Nanobody design against a Sphingobacteriaceae HpaII family restriction endonuclease

The target was an HpaII family restriction endonuclease from Sphingobacteriaceae, possibly a single domain of it: MYIFVTMLQGLKALYIVIRNGEAICFETNLRAFVRKFEEIEGESRNFDFFYRKFKRERLFKLTLSGKEYTFQKLL

The starting nanobody, numbered sequentially rather than by an antibody scheme, was: EVQLVESGGGLVQAGESLRLSCAASGSIANALFLGWYRQPPGKQREGVAAIIGSRYIMYAESVKGRFAISKANAKNTVYLQMNSLRPEDTAVYYCKVAFIGSEYWGQGTQVTVSS

Predicted structure:
């Protein structure tokens, strides 16, 4: 098990992408989240897509490179 | 639907310890997020500690090194061990459990730390 400590204080949101029941990455800032996910999935959408999508839905799915990802905004 | 019940709060002196428990009415083994929040008097609710997925733990900077979050899947229970308590830790403490597509909050337990 790999454990690390990060700061929760003052958080407005936690952005998570899940695949096969496992959190692939997460960030507390949407721009940072999009950049981190782009490093993992080359077929990712841009920041504007995620910004508008998360304004309407706290949970959604995308199929990218034949893989299904679930995105969830917490907090 | 999952119901969450916090317990273990109370009145203690600064420097003492408390252990909070959050008992869930269903399995937490597949939870995406297990966390503790607190609401100090007259302030907004703030995050304290969280387990994300099965392997990531986060703490608020103000509690790092003093508090420890853990879980027991067999008991469907999340814990918060609070050591070296300070008056500023006084708050109502809430647990939160999130799954894909659903979130649940407990009703809260009061922790009061006197000088």
């Amino acid at each position: 098990m790999y454990i690390f400590v990060t700061m929760l204080q003052g958080l407005k949101a936690l952005y998570i992408v899940i695949r096969n029941g496992e959190a692939i990455c997460f960030e507390t800032n949407l721009r940072a989240f999009v950049r981190k996910f782009e490093e993992i999935e080359g077929e990712s959408r841009n920041f504007d897509f995620f910004y508008r999508k998360f304004k309407r839905e706290r949970l959604f799915k995308l199929t990218l490179s034949g893989k299904e990802y679930t995105f969830q905004k917490l907090l | 639907e999952v119901q969450l019940v916090e317990s273990g709060g109370g009145l203690v002196q600064a420097g003492e310890s408390l252990r909070l428990s959050c008992a869930a009415s269903g399995s937490i083994a597949n939870a995406l997020f297990l966390g503790w929040y607190r609401q100090p008097p007259g302030k907004q609710r703030e995050g304290v500690a969280a387990i994300i997925g099965s392997r990531y733990i986060m703490y608020a900077e103000s509690v790092k090194g003093r508090f420890a979050i853990s879980k027991a899947n067999a008991k469907n229970t999340v814990y918060l061990q609070m050591n070296s308590l300070r008056p500023e830790d006084t708050a109502v403490y809430y647990c939160k459990v999130a799954f894909i597509g659903s979130e649940y909050w407990g009703q809260g337990t009061q922790v009061t730390v006197s000088s």

Nothing here was measured; every structure and every effect on binding is a prediction.

In the modelled complex, the Y59F variant bound about as favorably as the starting design. In the binder's CDR2, Tyr59 had rested on target Val5 and made backbone hydrogen bonds with Thr6 and Leu8. Phe59 lay against target Phe4 instead, and neighboring contacts shifted. The exchange apparently evened out, and the starting design remained the baseline.

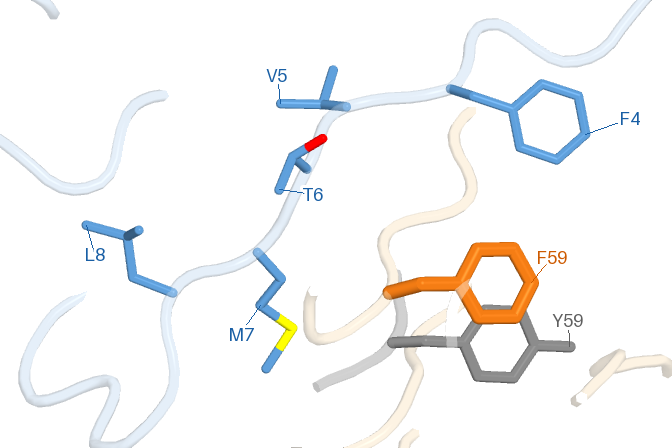
Y59F near target Phe4, Val5 and Thr6, with the old side chain gray, the new one orange and target residues blue. Only one of the repeated predictions is pictured each time, with dashes for its possible hydrogen bonds; the text follows the consensus of the predictions, so the two can differ.

Given I57L and M58Y together, the model expected improved binding. Binder Ile57 had leaned on target Ile3, whereas Leu57 packed against Tyr2 and Phe4 and formed backbone hydrogen bonds with Ile3 and Val5, pairing CDR2 with the target's N-terminal segment. Binder position 58 moved from target Thr6 and Leu8 to Met7 and Leu11. The binder's Phe33 and framework Tyr37 also reached Leu11, the tyrosine hydrogen bonding to its backbone. This plausibly outweighed the contacts lost at binder Tyr59 and Glu61, though neither edit could be credited alone. Both entered the baseline.

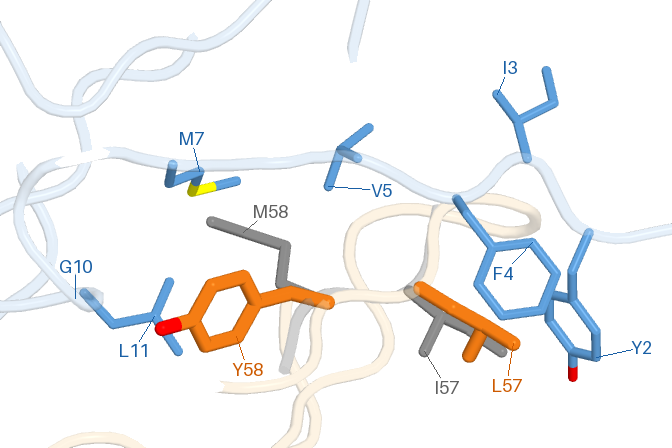
I57L and M58Y beside target Tyr2 through Val5, Met7 and Leu11.

For A29S with E103G, the predicted effect on binding was roughly nil. Binder position 29, in CDR1, had no lasting contact with the target as either residue. In CDR3, Gly103 gave up the salt bridge from Glu103 to target Arg58, while binder Ile100 picked up target Leu59. The salt bridge looked dispensable, but neither edit was kept.

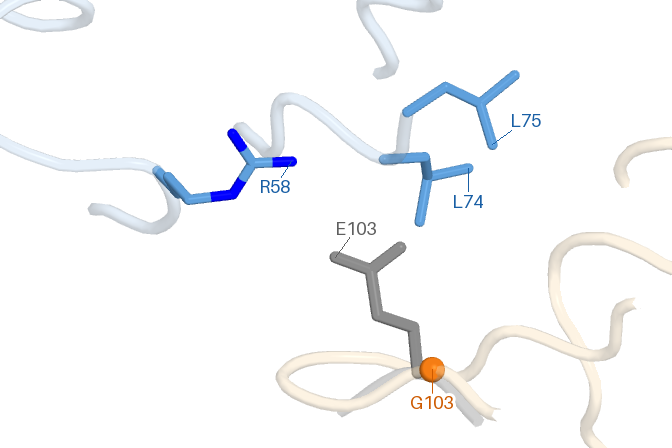
E103G with target Arg58, Leu74 and Leu75.

On prediction, Y58F made binding weaker. Binder Tyr58 had covered target Met7 and Leu11; phenylalanine kept Leu11 but traded Met7 for Leu8 and Phe26. Without its polar hydroxyl, the ring may have settled into a more hydrophobic but less useful position. Binder Lys96 also came near target Arg58, bringing positive charges together. Tyrosine stayed.

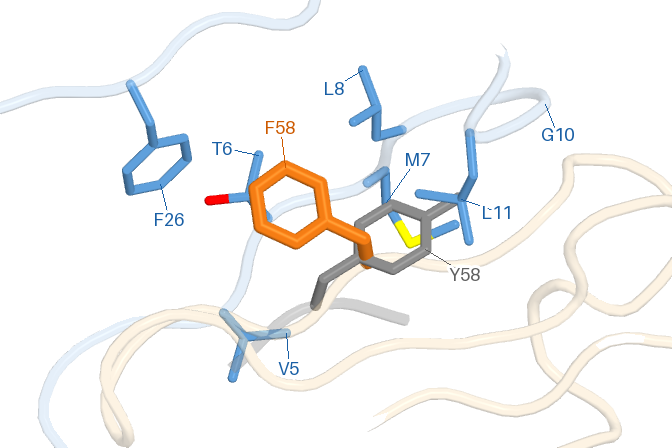
Y58F among target Met7, Leu8, Leu11 and Phe26.

The variant with Y56L and Y59F was predicted to bind far less tightly than the baseline. Binder Tyr56 had spanned target Ile3, Val5 and Phe26, and Tyr59 had rested on Phe4, but the variant could not be placed reliably on the target. Since Y59F had been neutral in the starting design, the lost ring at 56 was the likelier cause, though this was not isolated. Both edits were dropped.

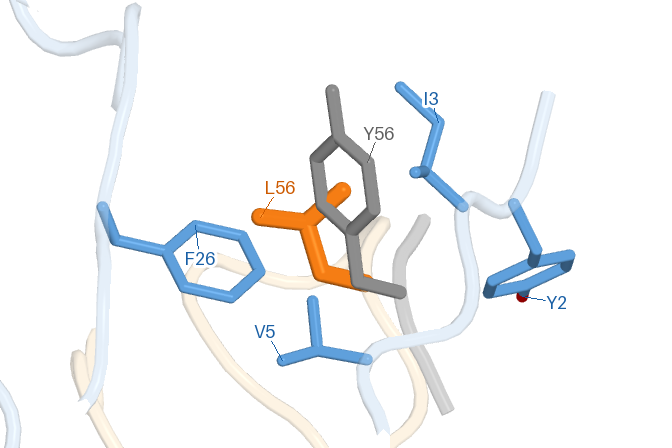
Y56L with target Ile3, Val5 and Phe26.

In the modelled complex, the variant carrying L57M and Y59N bound less favorably than the baseline. Binder Met57 only grazed target Tyr2 through Val5, where leucine had supplied packing and backbone hydrogen bonds. Asn59 likewise only brushed target Phe4. A flexible chain and a small polar amide probably covered this aromatic stretch poorly, and neither was retained.

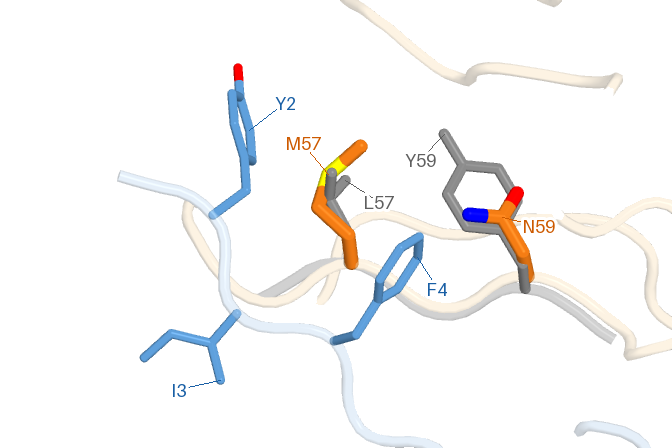
L57M and Y59N beside target Tyr2, Ile3 and Phe4.

Given I52G, the model expected greatly diminished binding. Ile52, in the binder's CDR2, had sat against target Leu14 and Phe26, and with glycine no dependable binding arrangement emerged. Removing the side chain presumably left a hydrophobic gap and loosened the loop. The baseline kept isoleucine.

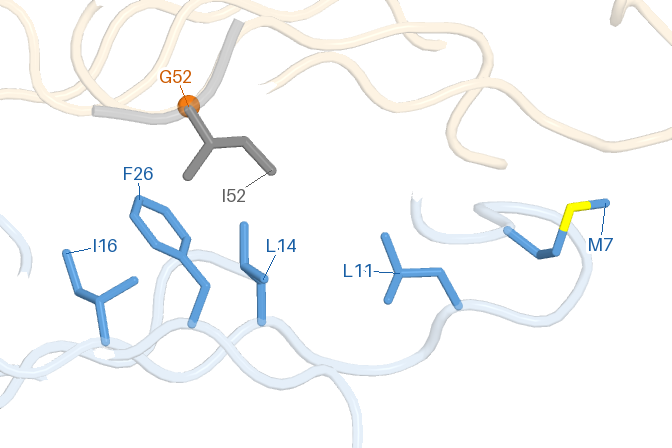
I52G with target Leu11, Leu14 and Phe26.

For L57I with G101H, the computed effect was strongly unfavorable. Binder Leu57 had held the target's N-terminal segment, and Gly101 in CDR3 had made a backbone hydrogen bond to target Gln72. The variant's position on the target was too uncertain to assign new contacts. Branching nearer the backbone at 57 or added bulk at 101 could have been responsible, and both were discarded.

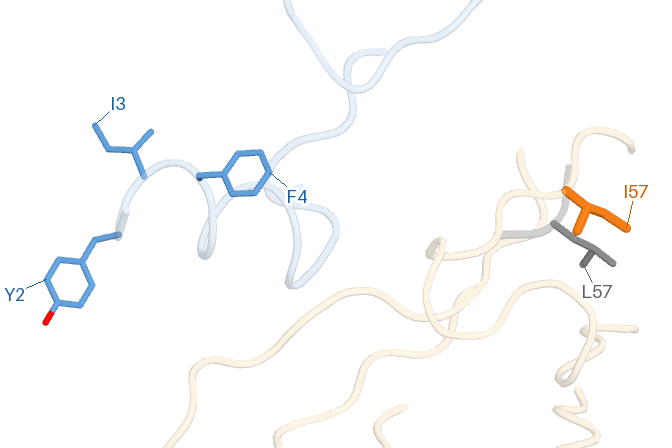
L57I beside target Tyr2, Ile3 and Phe4.

On prediction, G53V made binding stronger. Gly53, in the binder's CDR2, had hardly reached target Ala23, whereas valine packed against that strand residue. Binder Leu32 also gained target Leu74, Ala50 gained Leu11, and Tyr58 gained Gly10. A compact hydrophobic side chain seemed to fill unused space and help seat the surrounding loops. Val53 joined the baseline.

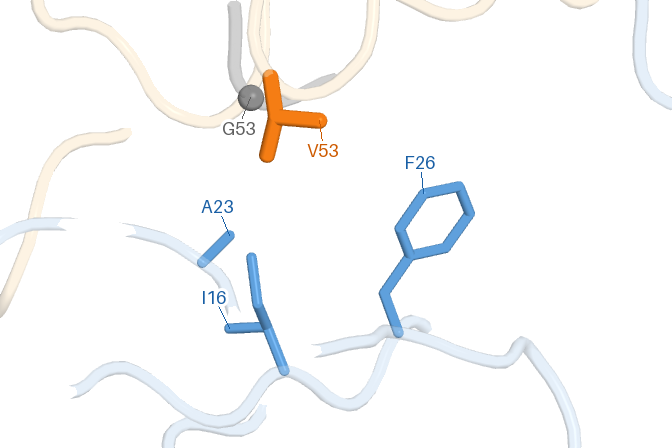
G53V near target Ile16, Ala23 and Phe26.

Taken alone, Y56F was predicted to bind far less tightly than the baseline. Binder Phe56 kept target Phe26 but let go of Ile3 and Val5. Packing was also lost between binder Ala50 and target Leu11, Ile51 and Tyr2, and Arg55 and Ile3. The hydroxyl may have helped orient the ring, although no specific hydrogen bond accounted for that. An aromatic ring alone appeared insufficient, and Tyr56 stayed.

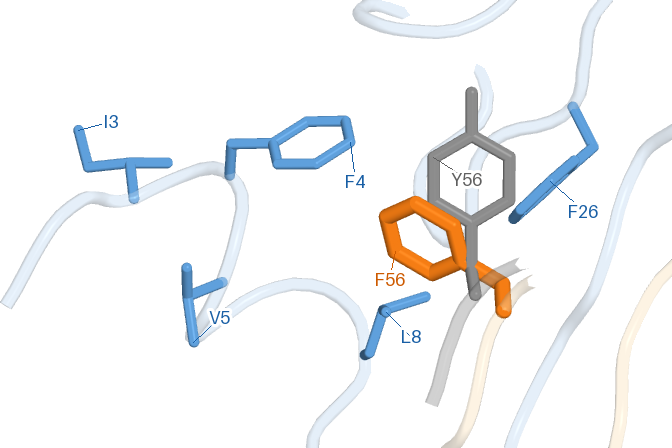
Y56F with target Ile3, Val5 and Phe26.

In the modelled complex, the variant with I52W and R55L bound much less favorably than the baseline. Binder Ile52 had contacted target Phe26, while Arg55 had both packed against Ile3 and paired with its backbone. No credible placement was found for the variant. Tryptophan may have been too large, or leucine may have disturbed the pairing; the effects could not be separated, and neither edit was kept.

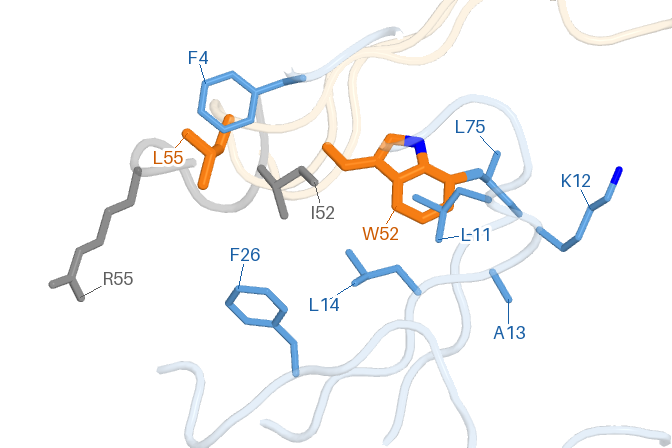
I52W and R55L with target Phe4, Leu11, Leu14 and Phe26.

Given A50M and Y58I, the model expected sharply diminished binding. Binder Met50 kept alanine's contact with target Leu11 and reached Leu75. Ile58 kept target Met7 but exchanged Gly10 and Leu11 for Val5 and Phe26. Binder Phe33 lost Leu11 and Tyr37 lost its hydrogen bond there, while Lys96 again approached target Arg58. New contacts with the target's C-terminal leucines apparently could not make up for the disruption around Leu11. The baseline was unchanged.

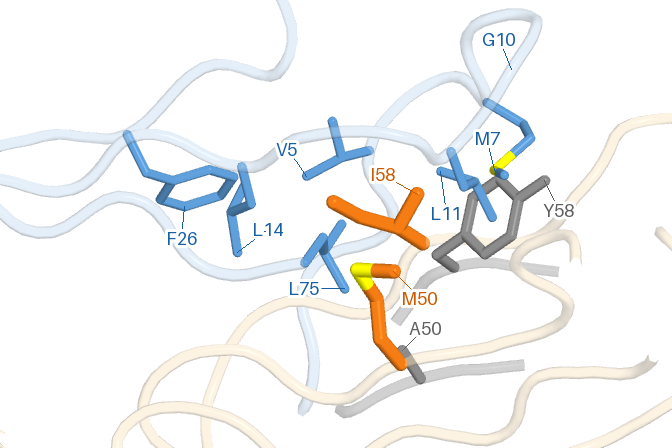
A50M and Y58I among target Met7, Leu11, Phe26 and Leu75.

For E103G on its own, the predicted effect was favorable. The binder lost its salt bridge to target Arg58, and Gly103 made no persistent contact in its place, so the contacts did not explain the gain. Exposed salt bridges often contribute little, and glycine may have eased the shape of CDR3. The edit had been neutral alongside A29S before Val53 was present, so its benefit may depend on context. It was carried forward.

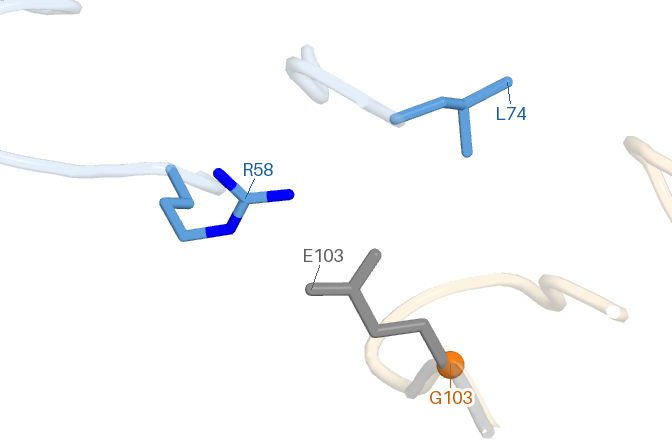
E103G with target Arg58 and Leu74.

On prediction, F33L made binding weaker. Phe33, in the binder's CDR1, had bridged target Leu11, Leu14 and Leu75, but leucine reached only Leu75. Binder Tyr37 gained Leu75, while Ala50 lost Leu11 and Ile52 lost Leu14. The broad ring seemed better able to span this leucine cluster, and it was retained.

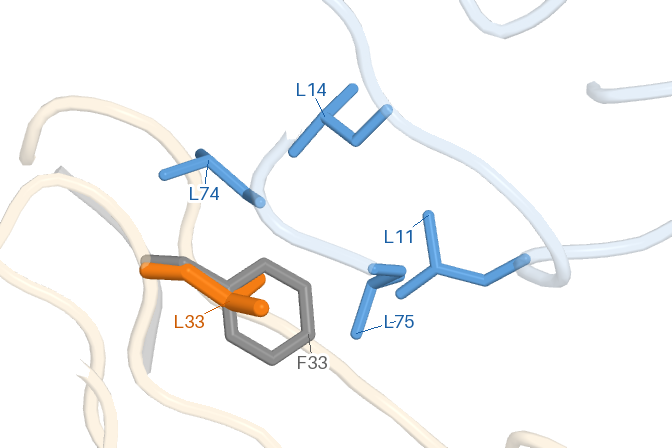
F33L among target Leu11, Leu14 and Leu75.

Taken alone, R55Y was expected to bind less tightly than the baseline. Binder Tyr55 had no stable contact, forfeiting arginine's packing and backbone hydrogen bond with target Ile3. Binder Leu57 also lost its bond to Ile3, and Ile51 and Tyr56 came off target Tyr2 and Val5, respectively. Arginine's value here appeared to lie in supporting the backbone pairing, since it formed no salt bridge in the baseline. It stayed.

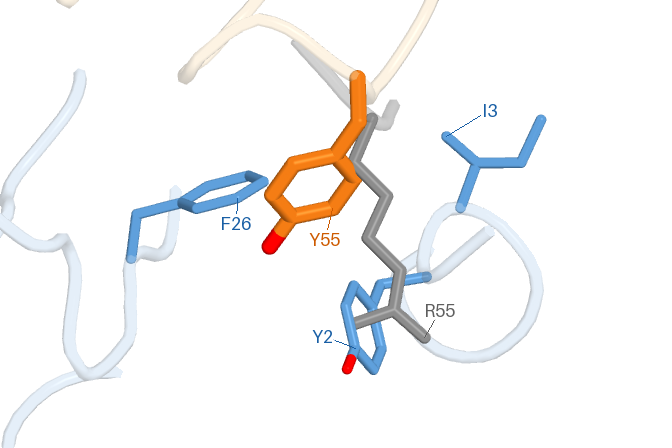
R55Y near target Tyr2, Ile3 and Phe26.

In the modelled complex, the I52Y variant bound far less favorably than the baseline. The contacts of binder Ile52 with target Leu14 and Phe26 gave way to an arrangement too uncertain to interpret. Alongside the glycine and tryptophan variants, this suggested a site that needs filling but has little room for a ring. Isoleucine remained.

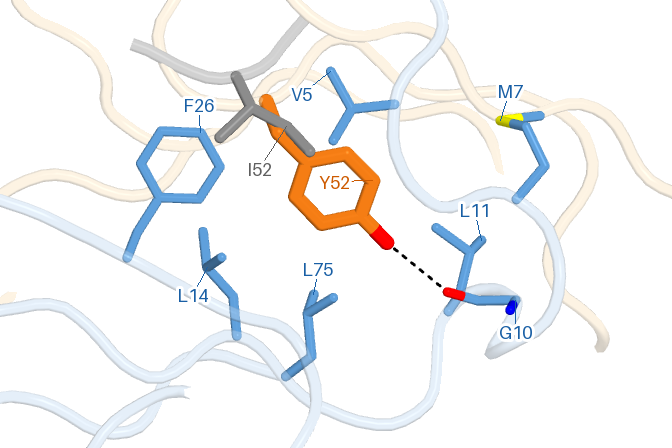
I52Y with target Leu11, Leu14 and Phe26.

Given S54K and A98L, the model expected greatly diminished binding. Binder position 54 only skimmed target Tyr2 as either residue. In CDR3, Leu98 packed against target Leu74 and Leu75, where alanine had merely grazed Leu74. Binder Val53 gained target Ile16, but Ile52 lost Leu14 and Arg55 lost its packing on Ile3. The added bulk may have shifted CDR2, though the lysine could also have contributed. Neither edit was adopted.

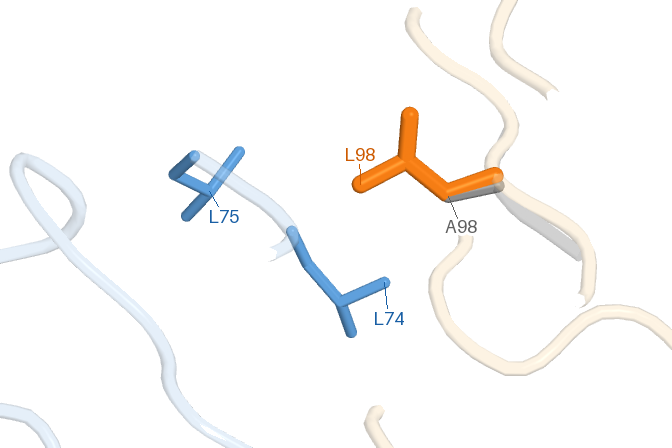
A98L beside target Leu74 and Leu75.

For A29S with N30S, the computed effect was essentially null. Neither of these binder CDR1 positions engaged the target consistently before or after, which fits their tolerance of serine. The baseline stood.

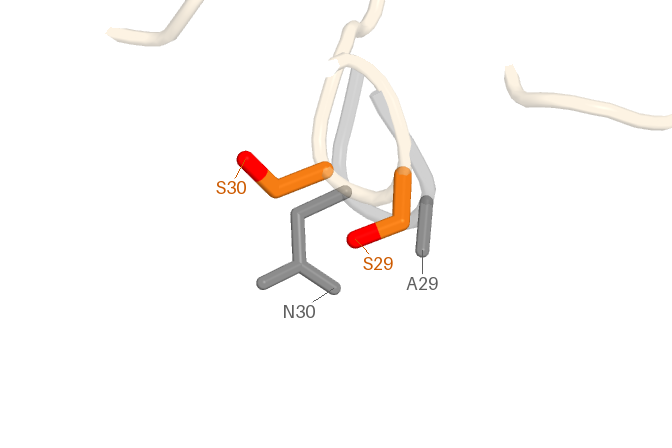
A29S and N30S, with no target residue close enough to be drawn.

On prediction, L57K made binding weaker. Binder Lys57 lost leucine's packing on target Tyr2 and Phe4 and its backbone hydrogen bonds with Ile3 and Val5. Binder Ile51, Arg55 and Tyr59 also lost contacts with that segment, while Ile52 and Tyr58 picked up target Leu8. A charged, flexible chain probably suited the aromatic surface poorly, and leucine was kept.

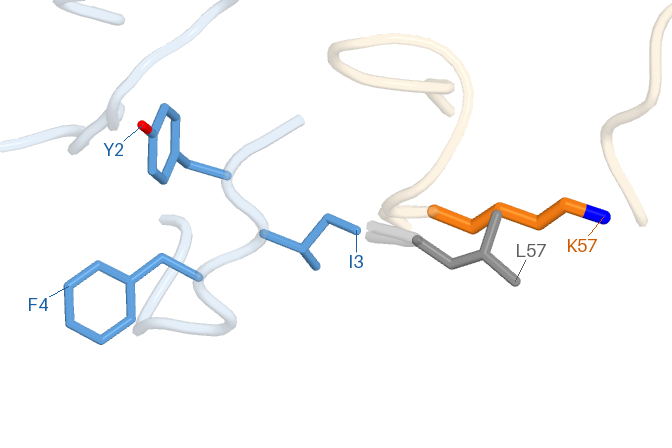
L57K beside target Tyr2, Ile3 and Phe4.

The best design combined G53V, I57L, M58Y and E103G. It was predicted to bind far better than the starting design, with moderate confidence in the modelled interface.

Its sequence was: EVQLVESGGGLVQAGESLRLSCAASGSIANALFLGWYRQPPGKQREGVAAIIVSRYLYYAESVKGRFAISKANAKNTVYLQMNSLRPEDTAVYYCKVAFIGSGYWGQGTQVTVSS

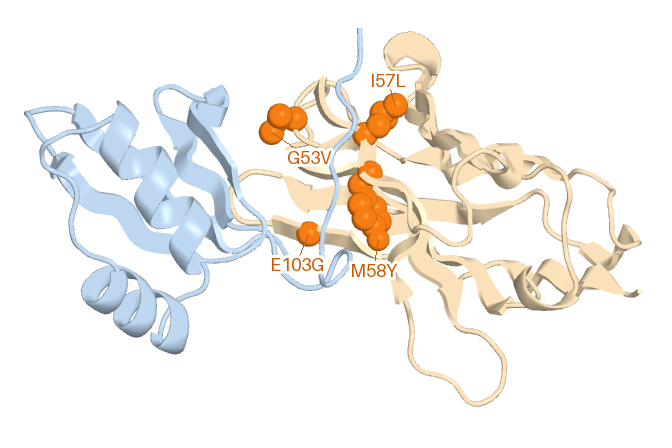
The final complex, with the target pale blue, the binder pale orange and side chains that differ from the start as orange spheres.

The predictions favored a largely hydrophobic interface, with CDR2 paired to the backbone of target Ile3 and Val5. Binder Arg55 and Leu57 carried that pairing, with the leucine lying against target Tyr2 and Phe4. Tyrosine was preferred at binder 56, across target Ile3, Val5 and Phe26, and at 58, over Met7, Gly10 and Leu11. Binder 52 called for a medium aliphatic side chain against target Leu14 and Phe26, 53 for a compact hydrophobic one on Ala23, and 33 for an aromatic ring across Leu11, Leu14 and Leu75. Binder Tyr37 hydrogen bonded to the backbone of target Leu11, and the CDR3 backbone at 99 and 101 to Gln72. Glycine was favored at 103 despite the lost salt bridge, while 29 and 30 tolerated serine.

The predictions argued against removing the hydroxyl at binder 56 or 58, emptying or overfilling 52, replacing the ring at 33 with leucine, and placing tyrosine at 55 or lysine at 57. Larger residues at 50, 98 and 101 fared poorly too, though only in paired edits. Extra hydrophobic contacts were generally not predicted to help when they came at the cost of the hold on the target's N-terminal segment, Leu11 or Leu14.